# Tuning a nanobody against a KTSC domain-containing protein

The target is a KTSC domain-containing protein from a Chlorobiaceae bacterium.

Target sequence: MKIYMNFAVDSGIDAYDYGKDWVRVQFKDGEVYEYTNAGTAENIIEGMKTRALLGKDLQAFIDAHAQSLCSRRVG

Starting nanobody, numbered sequentially along the chain: QVQLQESGGGLVQAGDSLRLSCAASGRTSNIFTMGWFRQAPGKEREFVAGIVWSDGSTHYADFVKGRFTISRDNVKNTVYLQMNSLKPEDTAVYYCAATAAVDDSDELDGDQYWGQGTQVTVSS

All structures, and the effect of every substitution, come from computer predictions rather than measurements.

## The CDR3 loop and the start of CDR2

What does L108->T in the binder's CDR3 do to affinity?

Result: It leaves predicted affinity about the same. The leucine rests against target T50 and L53. The threonine mutant cannot be placed reliably, so its contacts offer no explanation.

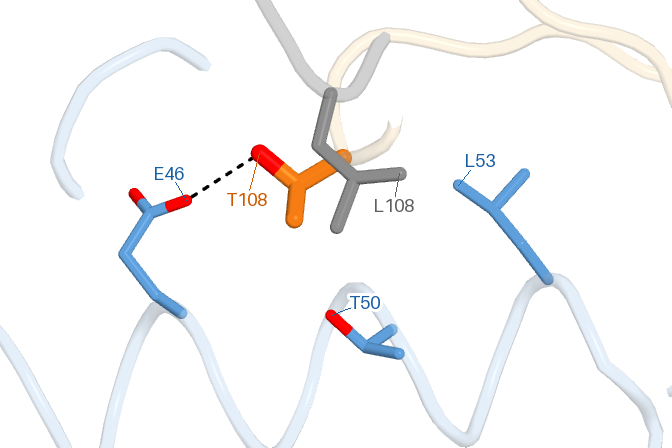
L108->T, with the old side chain in gray, the new one in orange, and target E46, T50 and L53 in blue. Throughout, dashed lines are the polar contacts of just the one model drawn; some don't hold up in repeat predictions, and the text doesn't count them.

Does the CDR2 mutant G50->L bind more tightly or more loosely than the starting design?

Result: More loosely, the prediction says. The glycine only grazes target F7, and the mutant's binding position is uncertain. There may be too little room here for leucine.

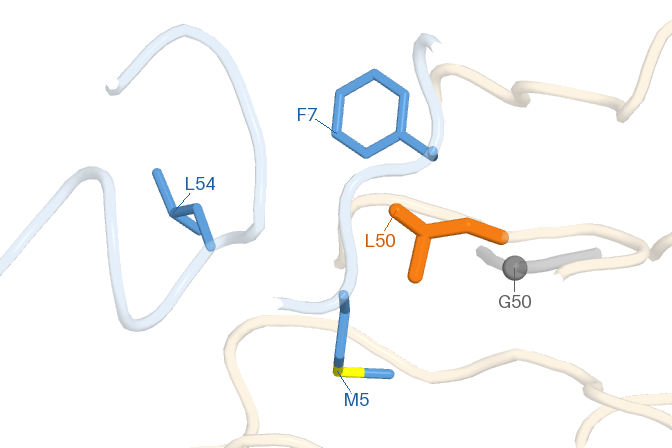
G50->L beside target M5, F7 and L54.

True or false: making A98->G and D111->T together in CDR3 changes binding very little.

Result: True, as modelled. Binder residue 98 skims target M5 either way. D111 brushes target K2, whereas T111 hydrogen-bonds to target Y18. Possibly offsetting that gain, binder D109 loses its own bond to Y18, and binder F37 and L108 lose contact with target I3 and T50, respectively.

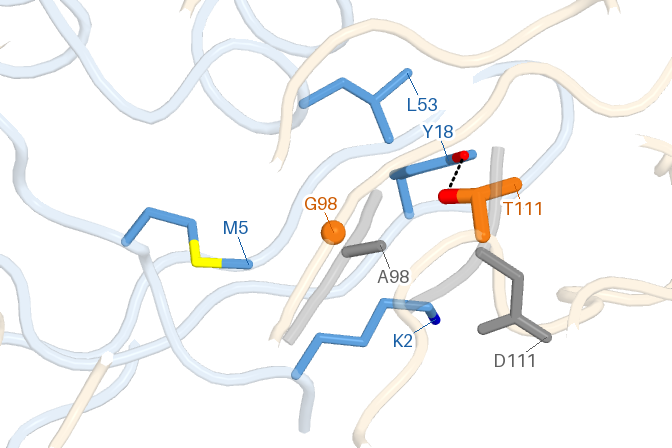
A98->G and D111->T with target K2, M5, Y18 and L53.

Is D109->F in CDR3 expected to increase affinity?

Result: No; little change is expected. Phenylalanine cannot make the aspartate's hydrogen bond to target Y18, but without a dependable structure for the mutant, it is unclear whether anything compensates.

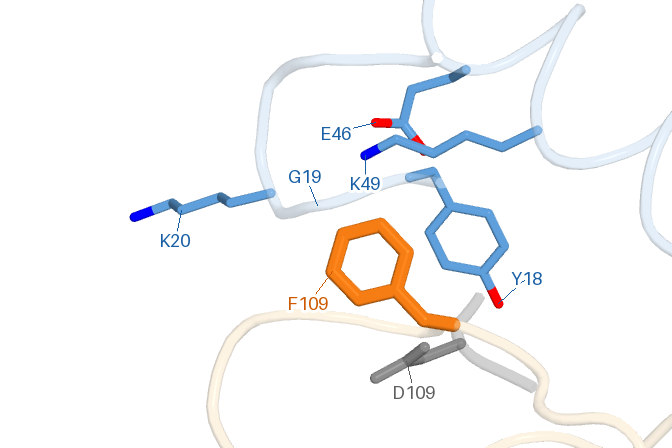
D109->F near target Y18, K20, E46 and K49.

## CDR1 and CDR2 around target L54

Would you keep or drop a mutant combining F32->I in CDR1 with V52->I in CDR2?

Result: Keep it; predicted binding improves, making this the best design so far. Binder residue 32 shifts from target L53 to L54, while residue 52 holds on to target F7 and trades K56 for L54. Binder H59 and E107 pick up target K56 and K20, respectively. Two branched hydrophobic side chains may cover L54 well, though neither substitution can be credited alone.

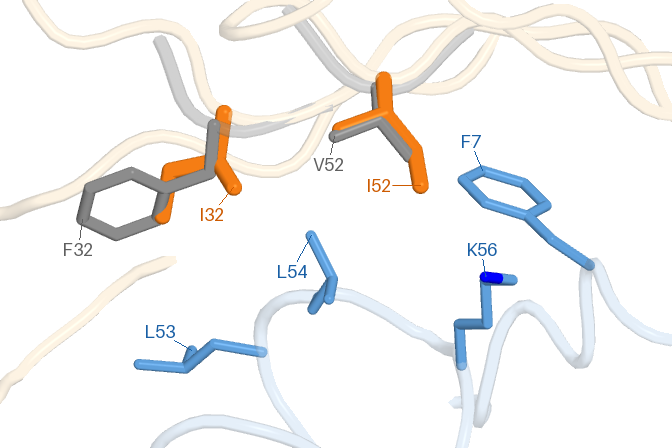
F32->I and V52->I around target F7, L53, L54 and K56.

## CDR3 along the target helix and Y18

What happens to affinity with L108->F?

Result: Predicted affinity holds about level. In the best design so far, the leucine lies against K49, T50 and L53 on the target helix. Phenylalanine retains the last two, and binder T99 swaps packing against L53 for a hydrogen bond to its backbone, apparently an even exchange.

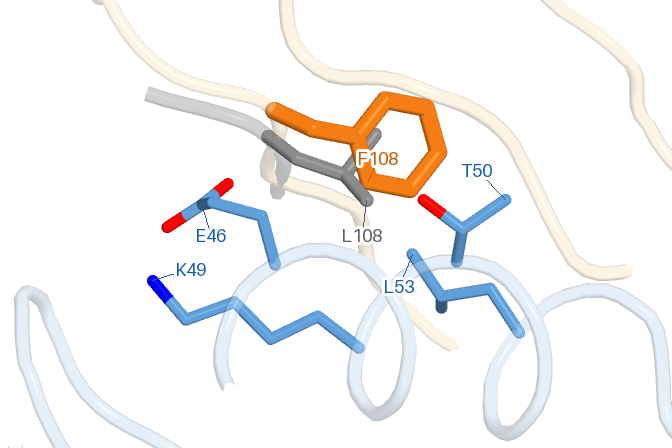
L108->F facing target E46, K49, T50 and L53.

Does L108->Y bind more tightly or more loosely than the best design so far?

Result: Neither; it is predicted to bind about as well. Of leucine's three partners, tyrosine keeps only target T50, and binder D109 loses its hydrogen bond to target Y18. The contacts do not explain why these losses cost so little.

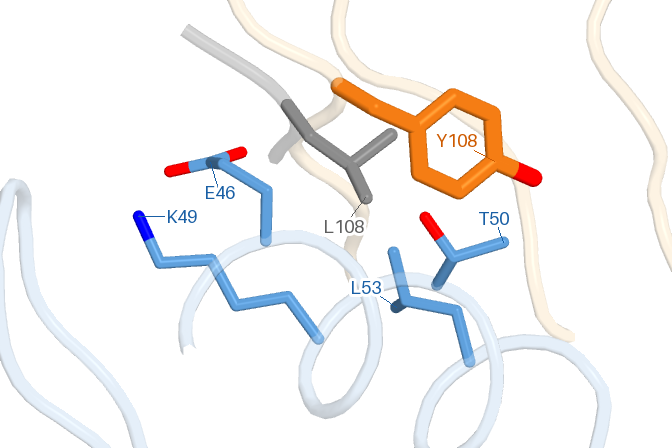
L108->Y alongside target E46, K49, T50 and L53.

True or false: L108->P makes very little difference to binding.

Result: False; predicted binding improves, and the proline is carried forward. It keeps target K49 and T50 and exchanges L53 for E46, although binder E107 now sits near the like charge of E46. Proline restricts the backbone, so it may hold CDR3 in a suitable shape in a way that threonine and the aromatic residues cannot.

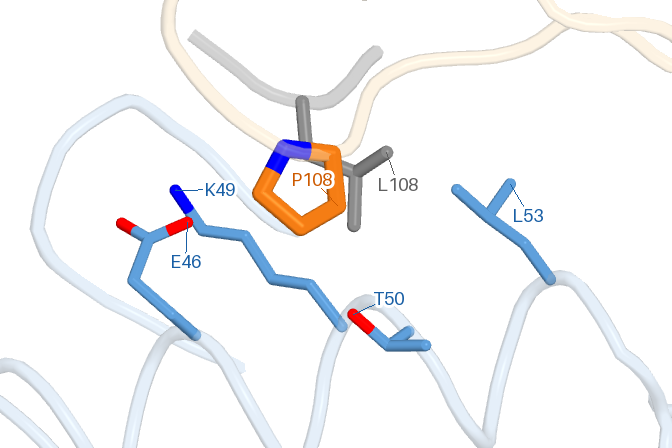
L108->P with target E46, K49, T50 and L53.

Should we expect higher affinity from the neighboring substitution D109->V?

Result: No; a decrease is expected. The aspartate's hydrogen bond to target Y18 gives way to glancing contact with target K2 and Y18, and binder P108 comes away from target K49 and T50. Earlier mutants lose that bond without penalty, so the disturbed packing may matter more.

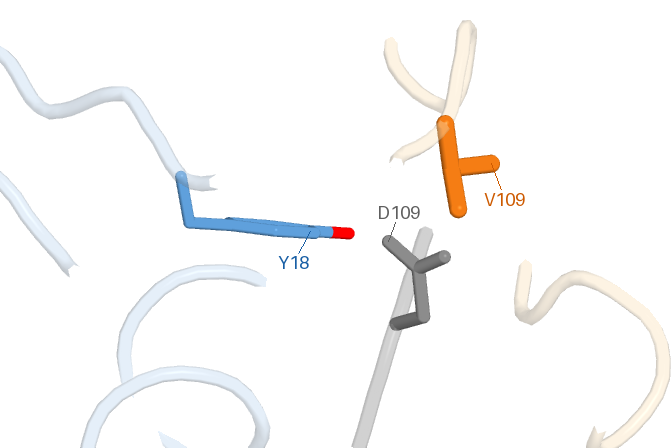
D109->V near target Y18, with the old binder overlaid on the new pose.

Would you keep G110->W or drop it?

Result: Drop it; predicted binding suffers badly. The glycine's backbone hydrogen-bonds to target Y18, and no trustworthy arrangement emerges with tryptophan. That close approach may require glycine's small size or its unusual backbone freedom.

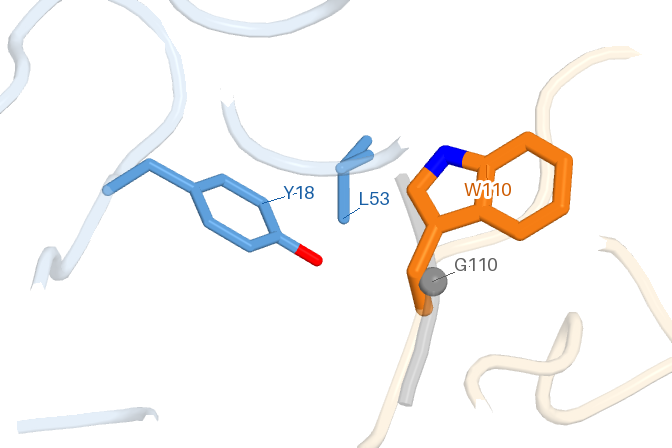
G110->W beside target Y18 and L53.

## Between target M5 and L53

How does T33->N in CDR1 affect affinity?

Result: It raises predicted affinity and joins the best design so far. Threonine sits against target F7 and L54. Asparagine keeps F7 and hydrogen-bonds to the backbone of target L53 and L54, suggesting that its amide satisfies polar groups within this hydrophobic patch. Binder I32 also reaches L53, and binder E107 forms a salt bridge with target K20.

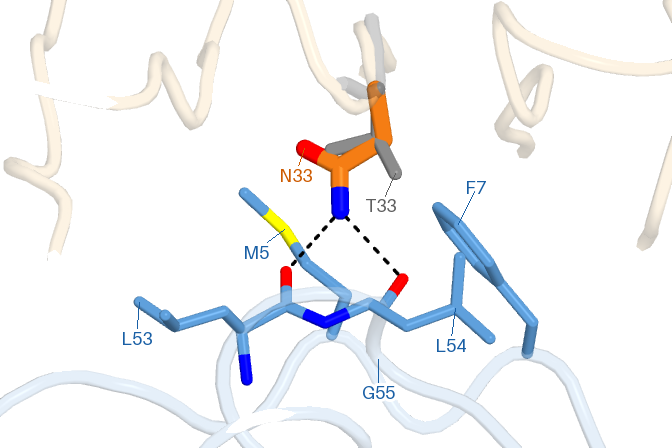
T33->N among target M5, F7, L53, L54 and G55.

With T99->N in CDR3, does the nanobody bind more tightly or more loosely?

Result: More tightly, by prediction, so this substitution stays too. Threonine presses on target L53, whereas asparagine only brushes target M5, Y16 and L53. Those light contacts hardly explain the gain, which may be indirect: binder N33 now also packs against M5.

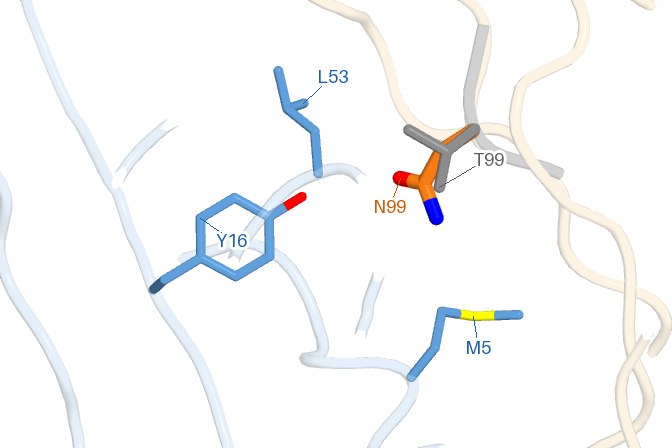
T99->N near target M5, Y16 and L53.

## CDR3 revisited, with CDR2 position 51

True or false: combining I51->L in CDR2 with P108->K in CDR3 changes binding very little.

Result: False; computed binding deteriorates sharply. Binder residue 51 scarcely meets target F7 before or after. Lysine finds no stable partner where proline touches target E46, K49 and T50, and binder D109 loses its bond to target Y18. This points toward position 108, but the two substitutions are not tested separately.

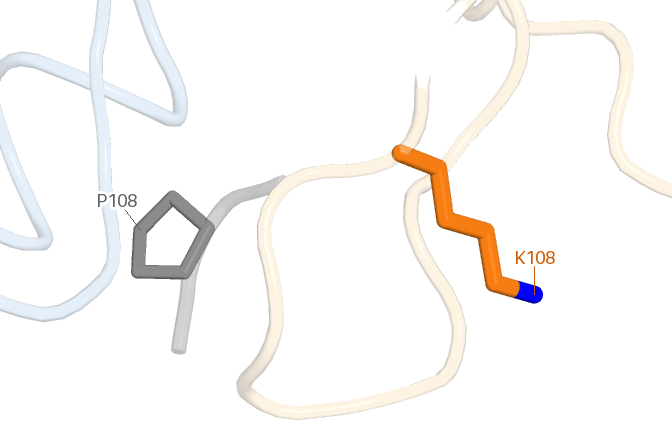
P108->K, with the old binder overlaid on the new pose and no target residue close enough to draw.

Is the pair N99->W and G110->F expected to increase affinity?

Result: No; a large decrease is expected. Beforehand, binder N99 skims target M5, Y16 and L53, and G110 bonds to target Y18 through its backbone. The mutant's placement is unresolved. Crowding at 110 would fit the earlier tryptophan result, though either substitution could contribute.

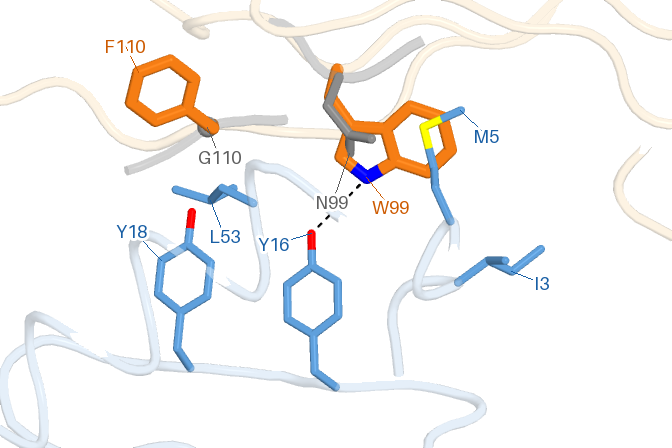
N99->W and G110->F with target I3, M5, Y16, Y18 and L53.

Is E107->H in CDR3 one to keep or to drop?

Result: Drop it; modelled binding weakens. In the best design so far, the glutamate lies near the acidic target residues E42 and E46, and its salt bridge is now with target K49. Histidine makes no lasting contact, and binder P108 loses E46. The salt bridge may be worth more than the repulsion costs.

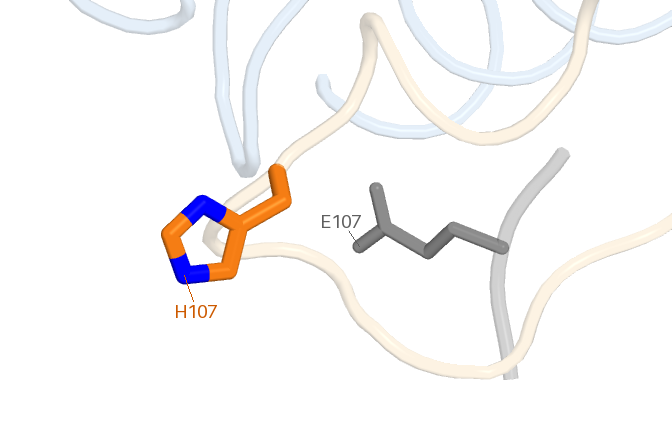
E107->H, with the old binder overlaid on the new pose and no target residue near enough to show.

## CDR1 and CDR2 around target F7

What does N33->E do to affinity?

Result: It greatly reduces predicted affinity. Glutamate touches target F7 and L54 but gives up target M5 and the hydrogen bonds to the L53 and L54 backbone. Unlike an amide, its carboxylate cannot donate hydrogen bonds, and its charge is probably costly in these hydrophobic surroundings.

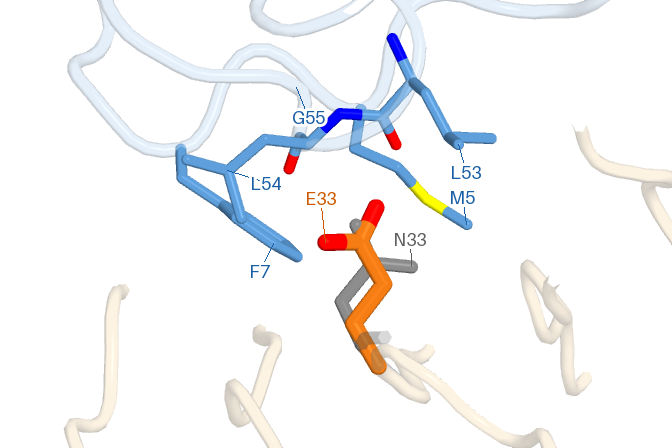
N33->E among target M5, F7, L53, L54 and G55.

Does I52->L make binding tighter or looser than in the best design so far?

Result: Looser, according to the prediction. By this stage the isoleucine contacts target K56 as well as F7 and L54, and leucine retains only the latter two. These side chains are the same size, so the position of the branch probably matters.

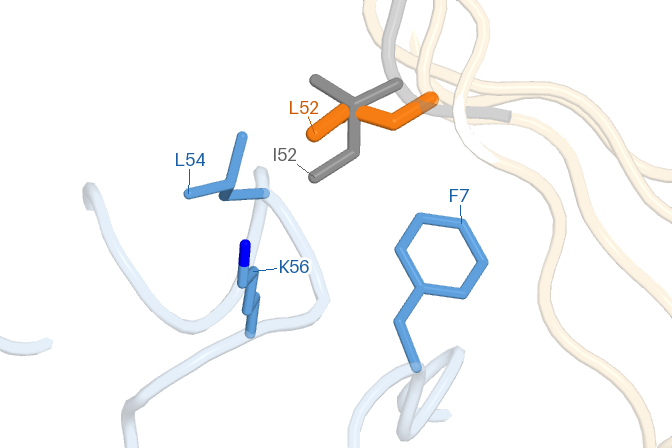
I52->L beside target F7, L54 and K56.

## The whole interface

The best design overall carries F32->I, T33->N, V52->I, T99->N and L108->P. It is predicted to bind far better than the starting nanobody, with moderate confidence in the modelled interface.

Final sequence: QVQLQESGGGLVQAGDSLRLSCAASGRTSNIINMGWFRQAPGKEREFVAGIIWSDGSTHYADFVKGRFTISRDNVKNTVYLQMNSLKPEDTAVYYCAANAAVDDSDEPDGDQYWGQGTQVTVSS

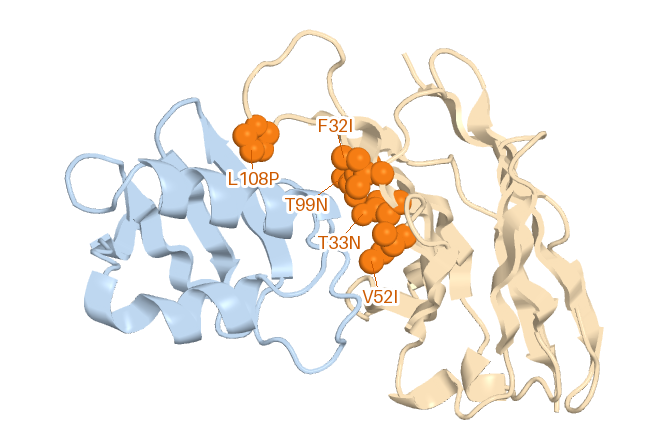
The final complex, with the target in pale blue, the binder in pale orange and the substituted side chains as orange spheres.

Around target F7, L53 and L54, the predictions favor isoleucines at binder positions 32 and 52, introduced as a pair, and a neutral hydrogen-bonding asparagine at 33. Asparagine is also preferred to threonine at 99. Binder F37, F47, H59, Q112 and W114 cover the target's N-terminal stretch, but their preferences are untested.

Along the target helix, the predictions favor proline at binder position 108 and glutamate at 107, within reach of target K49. Beside target Y18, they favor retaining binder G110, while the case for D109 is mixed. They argue against bulk at binder positions 50 and 110, a negative charge at 33, leucine at 52, histidine at 107 and valine at 109. Aromatic rings at 108 bring no predicted gain: this target appears to reward fit and well-placed polar groups more than added size.